Reading a minibinder interface on an LppP/LprE lipoprotein

The starting design is a 64-residue minibinder that sets its first and third helices against the LppP/LprE lipoprotein of Corynebacterium appendicis, or possibly one domain of it. All structures and binding changes here come from computation, and none has been checked by measurement.

Target: MKRKNPKPKTETNPKGHEECDTDPANPEIHRAVDEVNDEYPNRFGGWKFTRRTTYDSCSDLSYASVVQAKQGNAQFGTLILMFHKGEYISIDSIYPQQAKEITPDGDSFTVLYKGWEALDAAGAANSESPNYNSTVTYYWDGAKVAHEGRIPNTSLTAR

Starting design: PPSPYAPWPAWTIYQMAVAEAARQGDPRVIREYERKYGDDPFVQEVFRRRARVDYEAIEREARR

The predicted pose of the binder on its target:
């Protein structure tokens, strides 16, 4: 029976006990941020971890919130990093998104996205944007990340 | 090879413009952003579609 670590030096070595790593400084988060900065570079200083996370190496699904490093007066450009049992597996969307809120609930989380394509298709002013939000809940289905609700903004117009 | 305009999604630039214009209460800020980034054809297209509706909305709000 292997232990994760640390290597105990005392007689109090608990058998079978494994600790969940919930540290927001976990190297896997930093590795994932480096990967998205390579894969999805941006002109706003790259991607920066917000330190908002449910990272838990024992959880079927946890997230780490990432934003553009240079945001000015309004936050725009978000990525949500997703982890299974502490290993980075994906981002929420390869299309530009603005996650206005992220609400965890157990091993799932719900995102309130700005639906900029829907707002644009309606010919609506940006001040009406609360009428065009999209709600998406991410969860582990036993084999992969799944979601309920439609992930918005999948057009190529952002190119 | 990536587009010379990747990581610069045109919608991101427009959203920055309209948010700042609303914060200042001055829709001319949208035109300033358009000029600054206007050599990018994807930016030109987003501003072309959007600027009138947001300009007018900010103007109406500023008159209150």
């Amino acid at each position: 029976m292997k232990r994760k670590n640390p290597k105990p030096k005392t007689e109090t070595n608990p058998k079978g006990h494994e600790e969940c790593d919930t540290d927001p400084a976990n190297p896997e988060i930093h590795r994932a941020v480096d990967e998205v900065n390579d894969e999805y570079p941006n002109r706003f200083g790259g991607w920066k971890f917000t330190r908002r996370t449910t990272y838990d190496s024992c959880s079927d699904l946890s997230y780490a919130s990432v934003v553009q490093a240079k945001q000015g007066n309004a936050q725009f450009g978000t990525l949500i990093l997703m982890f299974h049992k502490g290993e980075y597996i994906s981002i929420d969307s390869i299309y530009p998104q603005q996650a206005k809120e992220i609400t965890p609930d157990g091993d799932s989380f719900t995102v309130l996205y700005k639906g900029w394509e829907a707002l644009d298709a309606a010919g609506a002013a940006n001040s009406e944007s609360p009428n065009y939000n999209s709600t998406v809940t991410y969860y582990w289905d036993g084999a992969k990340v799944a979601h309920e609700g439609r992930i918005p903004n999948t057009s190529l117009t952002a190119r | 090879p990536p587009s010379p305009y990747a990581p610069w999604p045109a919608w991101t630039i427009y959203q920055m413009a309209v948010a700042e214009a609303a914060r200042q209460g001055d829709p001319r800020v949208i035109r300033e952003y358009e000029r600054k980034y206007g050599d990018d054809p994807f930016v030109q297209e987003v501003f072309r579609r959007r600027a009138r509706v947001d300009y007018e909305a900010i103007e109406r709000e500023a008159r209150r």

On binder helix 1, W8, T12 and M16 gather around the target's F44, while T12 and Q15 meet its F76. Binder P9 rests on target P96 and A158, W11 on W116, and Q15 and V18 on N126. From helix 3, R49 and R50 form salt bridges with the target's D120. Each candidate is compared with the template, the best design so far.

What does M16V do in helix 1?

Prediction: Computed binding goes down. Methionine lies against the target's F44, and with valine no reliable pose emerges. A short, branched side chain may be unable to reach that ring, and it also suits a helix less well. The template stays.

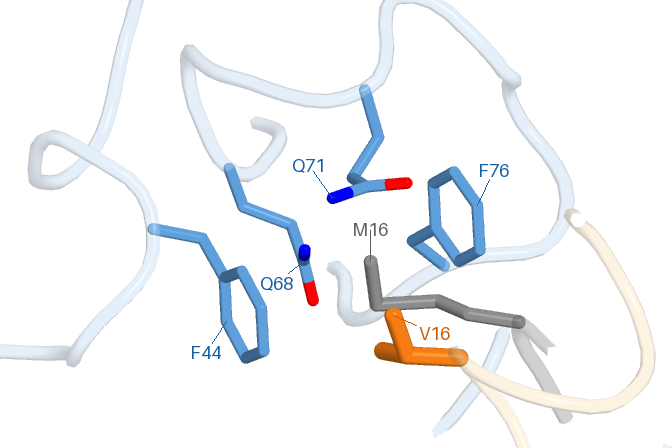
M16V near target F44, Q68, Q71 and F76, with the old side chain gray, the new one orange and target residues blue. Dashes in these pictures mark polar contacts in a single prediction; only those that persist from model to model count as bonds in the text.

How does W8E fare, earlier in the same helix?

Prediction: It is far inferior by the score and is dropped. Tryptophan offers the target's F44 a broad nonpolar face. Glutamate replaces that with a charge that is costly to bury, which probably explains why the binder finds no dependable placement.

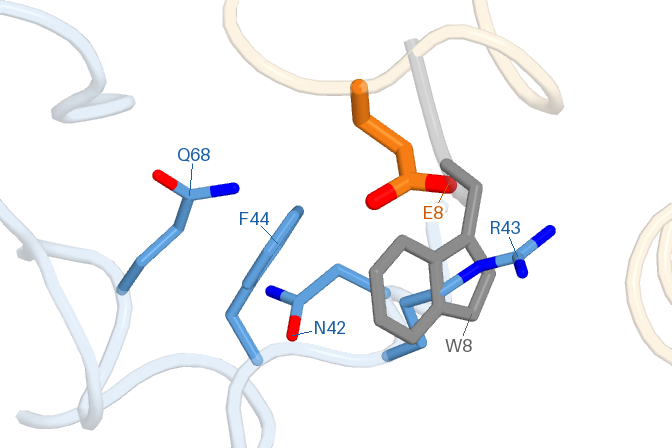
W8E beside target N42, R43, F44 and Q68.

What about R49L, in helix 3?

Prediction: The candidate is predicted to bind much more weakly. Arginine pairs with the target's D120, and leucine cannot form such a salt bridge. The pose becomes uncertain, suggesting that this charge pair helps hold helix 3 in place. R49 stays.

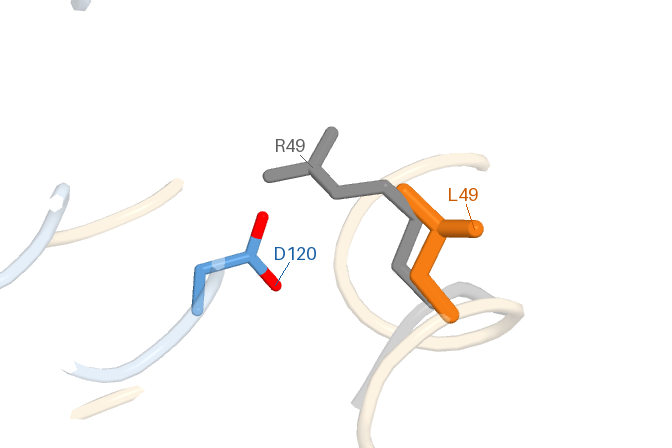
R49L and target D120.

What follows from F42M+R50K, both in helix 3?

Prediction: The pair is computed to be strongly unfavorable and is discarded. In the template, F42 touches target R159, while R50 bridges to D120 and hydrogen-bonds to the backbone of A124. The candidate has no trustworthy pose. Losing either the ring or arginine's branched tip could matter, and this pair cannot separate them.

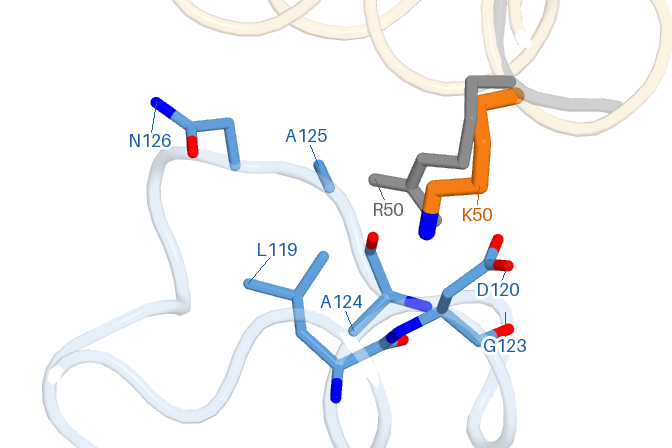
R50K, laid onto the earlier pose, near target L119, D120, A124 and N126.

How does K36E+V46I, spanning helices 2 and 3, compare?

Prediction: Computed binding falls sharply, and neither edit is kept. Neither original residue touches the target consistently, yet the complex no longer settles into a clear arrangement. The contacts do not explain this.

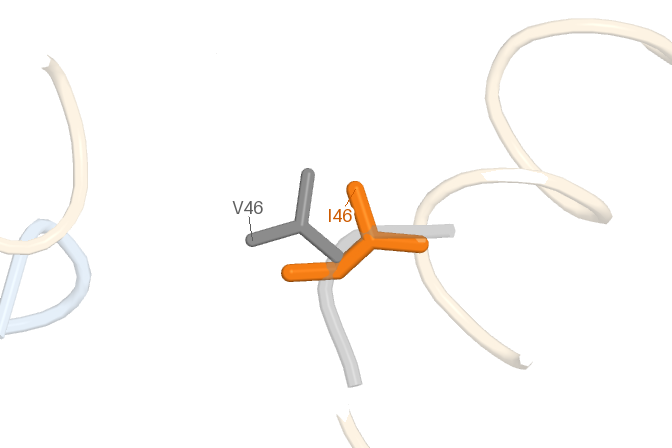
V46I, laid onto the earlier pose, with no target residue close enough to draw.

What happens with W8E+W11R in helix 1?

Prediction: Together they are predicted to be very harmful, so the template stands. The tryptophans that meet target F44 and W116 both become charged residues, and no reliable pose remains. W8E alone already causes a large predicted loss, so we learn little about W11R.

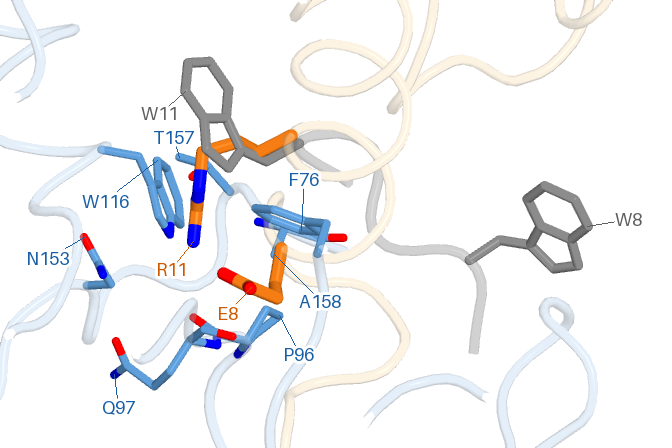
W8E+W11R, laid onto the earlier pose, with target residues including F76, P96 and W116.

Where does A10Q, also in helix 1, leave us?

Prediction: It is inferior by the score and is set aside. Alanine has no lasting contact with the target, and glutamine only grazes target A158. The longer polar side chain seems to gain little, though the contacts give no clear cause for the decline.

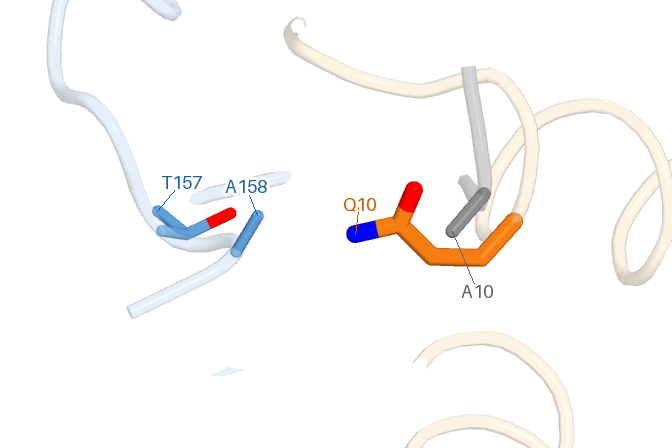
A10Q near target T157 and A158.

What is the effect of Q15S, midway along helix 1?

Prediction: Much weaker binding is predicted, and Q15 is retained. Glutamine lies along the target's F76 and hydrogen-bonds to its N126. Serine is polar too, but probably too short to do both jobs, and the binder's position becomes uncertain.

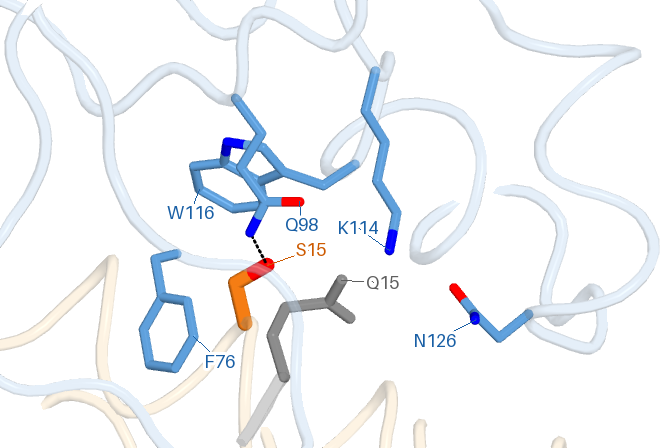
Q15S among target residues including F76, W116 and N126.

What comes of P4E+A6P in the N-terminal loop?

Prediction: The edits are computed to be highly unfavorable and are left behind. Neither P4 nor A6 has a steady target contact, so lost contacts cannot account for the lack of a credible pose. Moving a proline might reshape the approach to helix 1, but that is conjecture.

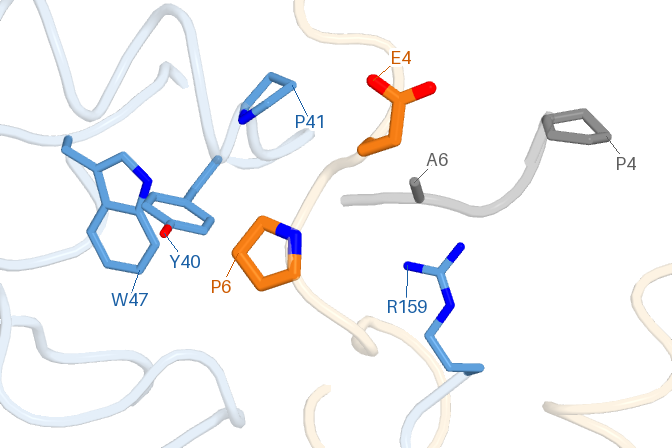
P4E+A6P, laid onto the earlier pose, near target Y40, P41, W47 and R159.

How does P9E+W11R in helix 1 turn out?

Prediction: Computed binding goes up, and this candidate becomes the template. The pose shifts. Where P9 met target P96 and A158, E9 lies against R43 and F44 and forms a salt bridge with R43. R11 still rests on target W116, as the tryptophan did. The binder's Y5 and the backbone of its P4 also engage R43, while its F42 leaves target R159. The new charge pair is a plausible contributor, but neither edit can be credited alone.

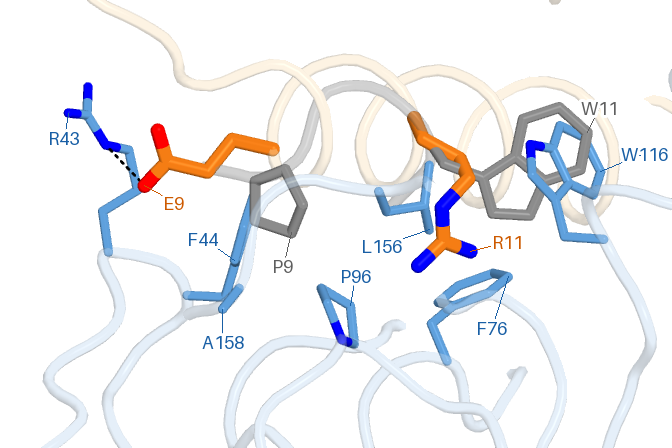
P9E+W11R with target residues including R43, F44, P96 and W116.

What does R49N+R50F do in helix 3?

Prediction: The result is far inferior by the score, and both arginines stay. They supply salt bridges to target D120, with R50 also meeting W116 and the A124 backbone. Neither replacement is positively charged, and no convincing pose is found. The likely cost is leaving the aspartate without these partners.

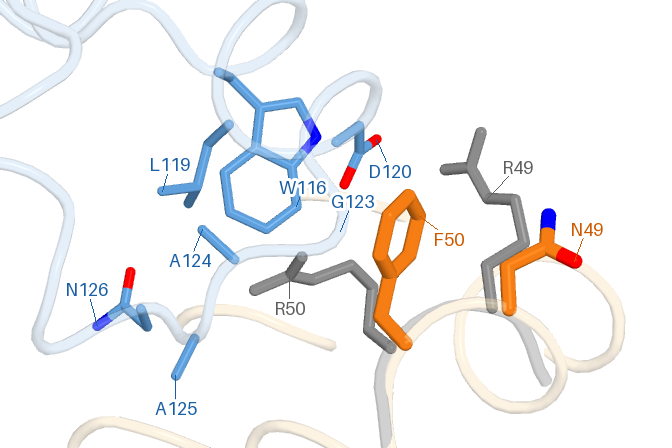
R49N+R50F, laid onto the earlier pose, near target W116, L119, D120 and A124.

And V18L, further along helix 1?

Prediction: It is predicted to bind far more weakly and is not adopted. Valine and leucine both sit against the target's N126, so the contacts leave this large drop unexplained. One possibility is that leucine's extra bulk fits poorly there.

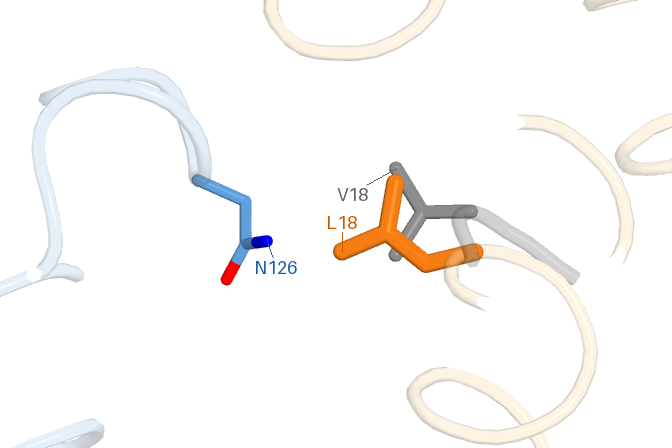
V18L beside target N126.

How does Q15L compare with the template?

Prediction: Computed binding drops steeply, so the edit is discarded. In this template glutamine rests on target F76. Leucine might seem a natural partner for an aromatic ring, yet it yields no dependable pose. Taken with serine, this suggests that neither polarity nor nonpolar bulk is enough alone.

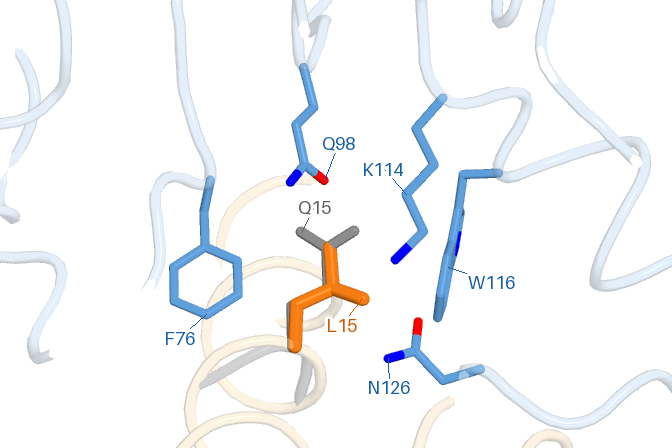
Q15L, laid onto the earlier pose, near target F76, W116 and N126.

What about R11I+Y14D, both in helix 1?

Prediction: The combination is predicted to be severely harmful and is dropped. R11 lies on target W116, whereas Y14 has no regular target partner. The candidate cannot be placed with any certainty. Isoleucine may lack the reach, or aspartate may unsettle the helix, and we cannot tell which matters.

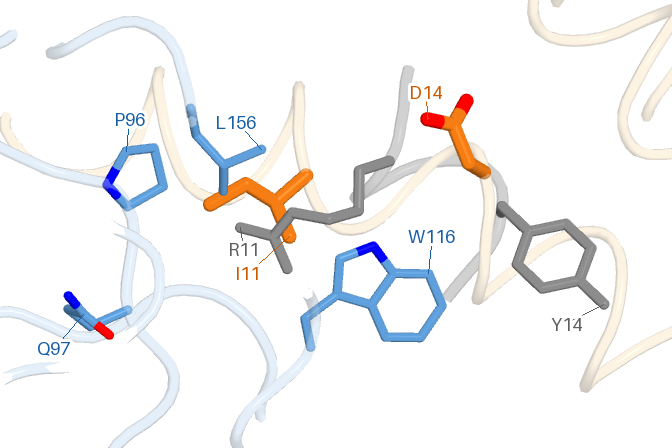
R11I+Y14D, laid onto the earlier pose, near target P96, Q97, W116 and L156.

What changes with E9D, which shortens a side chain by one carbon?

Prediction: The candidate is predicted to bind more tightly and takes over as the template. Aspartate keeps glutamate's contacts with target R43 and F44 and adds N42. In place of the salt bridge, it hydrogen-bonds to the R43 backbone and to Q68.

The pose shifts again. Binder W8 leaves target N42 and gains L79 and Y95, and binder R11 gains a salt bridge with target D120. The shorter acid apparently lets helix 1 seat better, with effects well beyond the edited position.

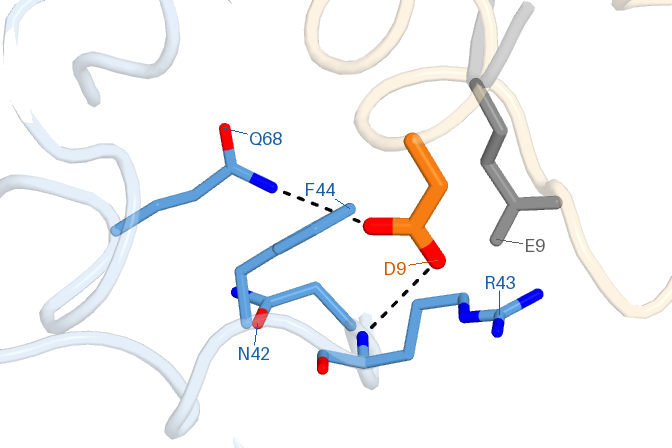
E9D with target N42, R43, F44 and Q68.

How does Q15V fare on this template?

Prediction: It is computed to be very unfavorable, and glutamine remains. Q15 still lies on target F76, and valine gives no reliable pose. Serine, leucine and valine all lack glutamine's combination of length and an amide tip, which may be what this site needs.

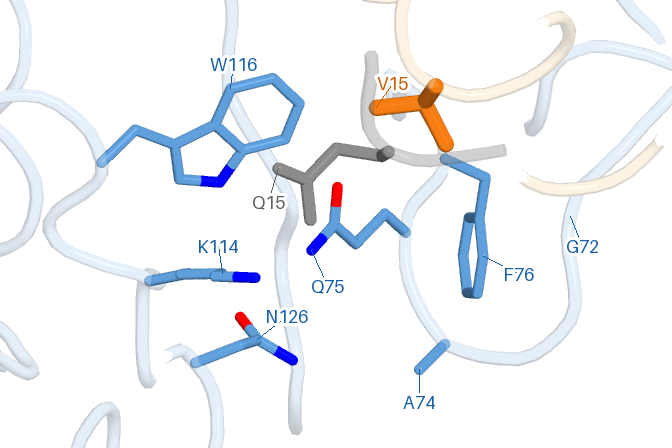
Q15V among target residues including F76, W116 and N126.

What does P7Y+F42W do, with one edit just before helix 1 and one in helix 3?

Prediction: Computed binding goes down, and the template is unchanged. P7 only brushes target P96, whereas Y7 lies against W116 and D120 and hydrogen-bonds to D120. F42 has no steady partner, and W42 just skims target R159.

The pose moves. Binder P4 and Y5 pick up target Y95 and P96, and the W8 backbone bonds to target Q75, but W8 loses its packing on W47, L79 and Y95. That loss may outweigh the gains, though neither edit can be singled out.

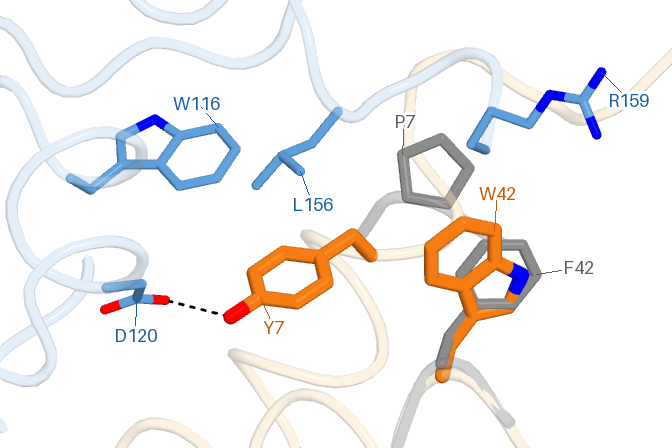
P7Y+F42W near target W116, D120, L156 and R159, with the old binder laid onto the new pose.

What happens with R50K by itself?

Prediction: It is far inferior by the score, so R50 stays. Lysine preserves the salt bridge to target D120 but loses arginine's contact with L119 and its hydrogen bond to the A124 backbone. Charge alone seems insufficient, since arginine's branched tip can serve several partners at once.

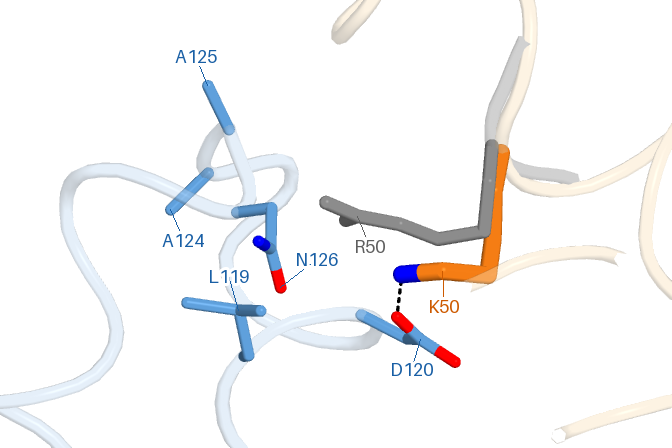
R50K with target L119, D120, A124, A125 and N126.

The best design overall is the E9D candidate, which differs from the start by P9D+W11R. It is far superior to the start by the score, and its interface is modelled with confidence.

Final design: PPSPYAPWDARTIYQMAVAEAARQGDPRVIREYERKYGDDPFVQEVFRRRARVDYEAIEREARR

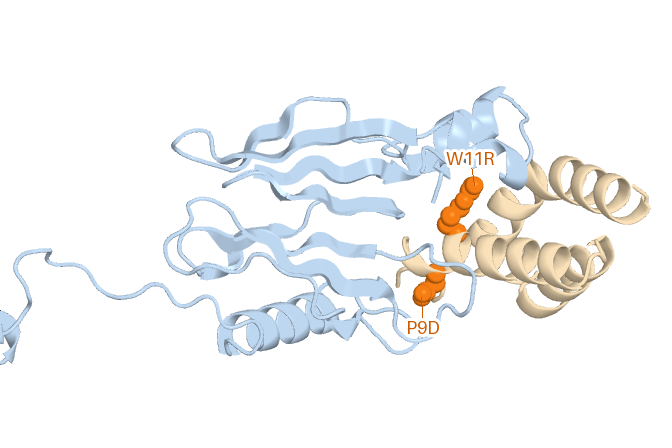
The final complex, with the target pale blue, the binder pale orange and the side chains that differ from the start as orange spheres.

So what does this target want? On binder helix 1, the predictions favor a large aromatic at position 8, against target W47, L79, Y95 and P96, and a short acid at 9, bonding to target Q68 and the R43 backbone. Binder T12, I13 and M16 cover target F44, with methionine preferred to valine at 16. Glutamine is favored at 15, against target F76, and valine over leucine at 18, against target N126.

Around the target's D120, the favored design places arginines at binder positions 11, 49 and 50, although the contribution of R11 is never isolated. The predictions argue against an acid at 8, leucine at 49, lysine at 50, and serine, leucine or valine at 15. They also advise caution with new contacts that pull W8 from its site, and with edits to residues that seem not to touch the target at all.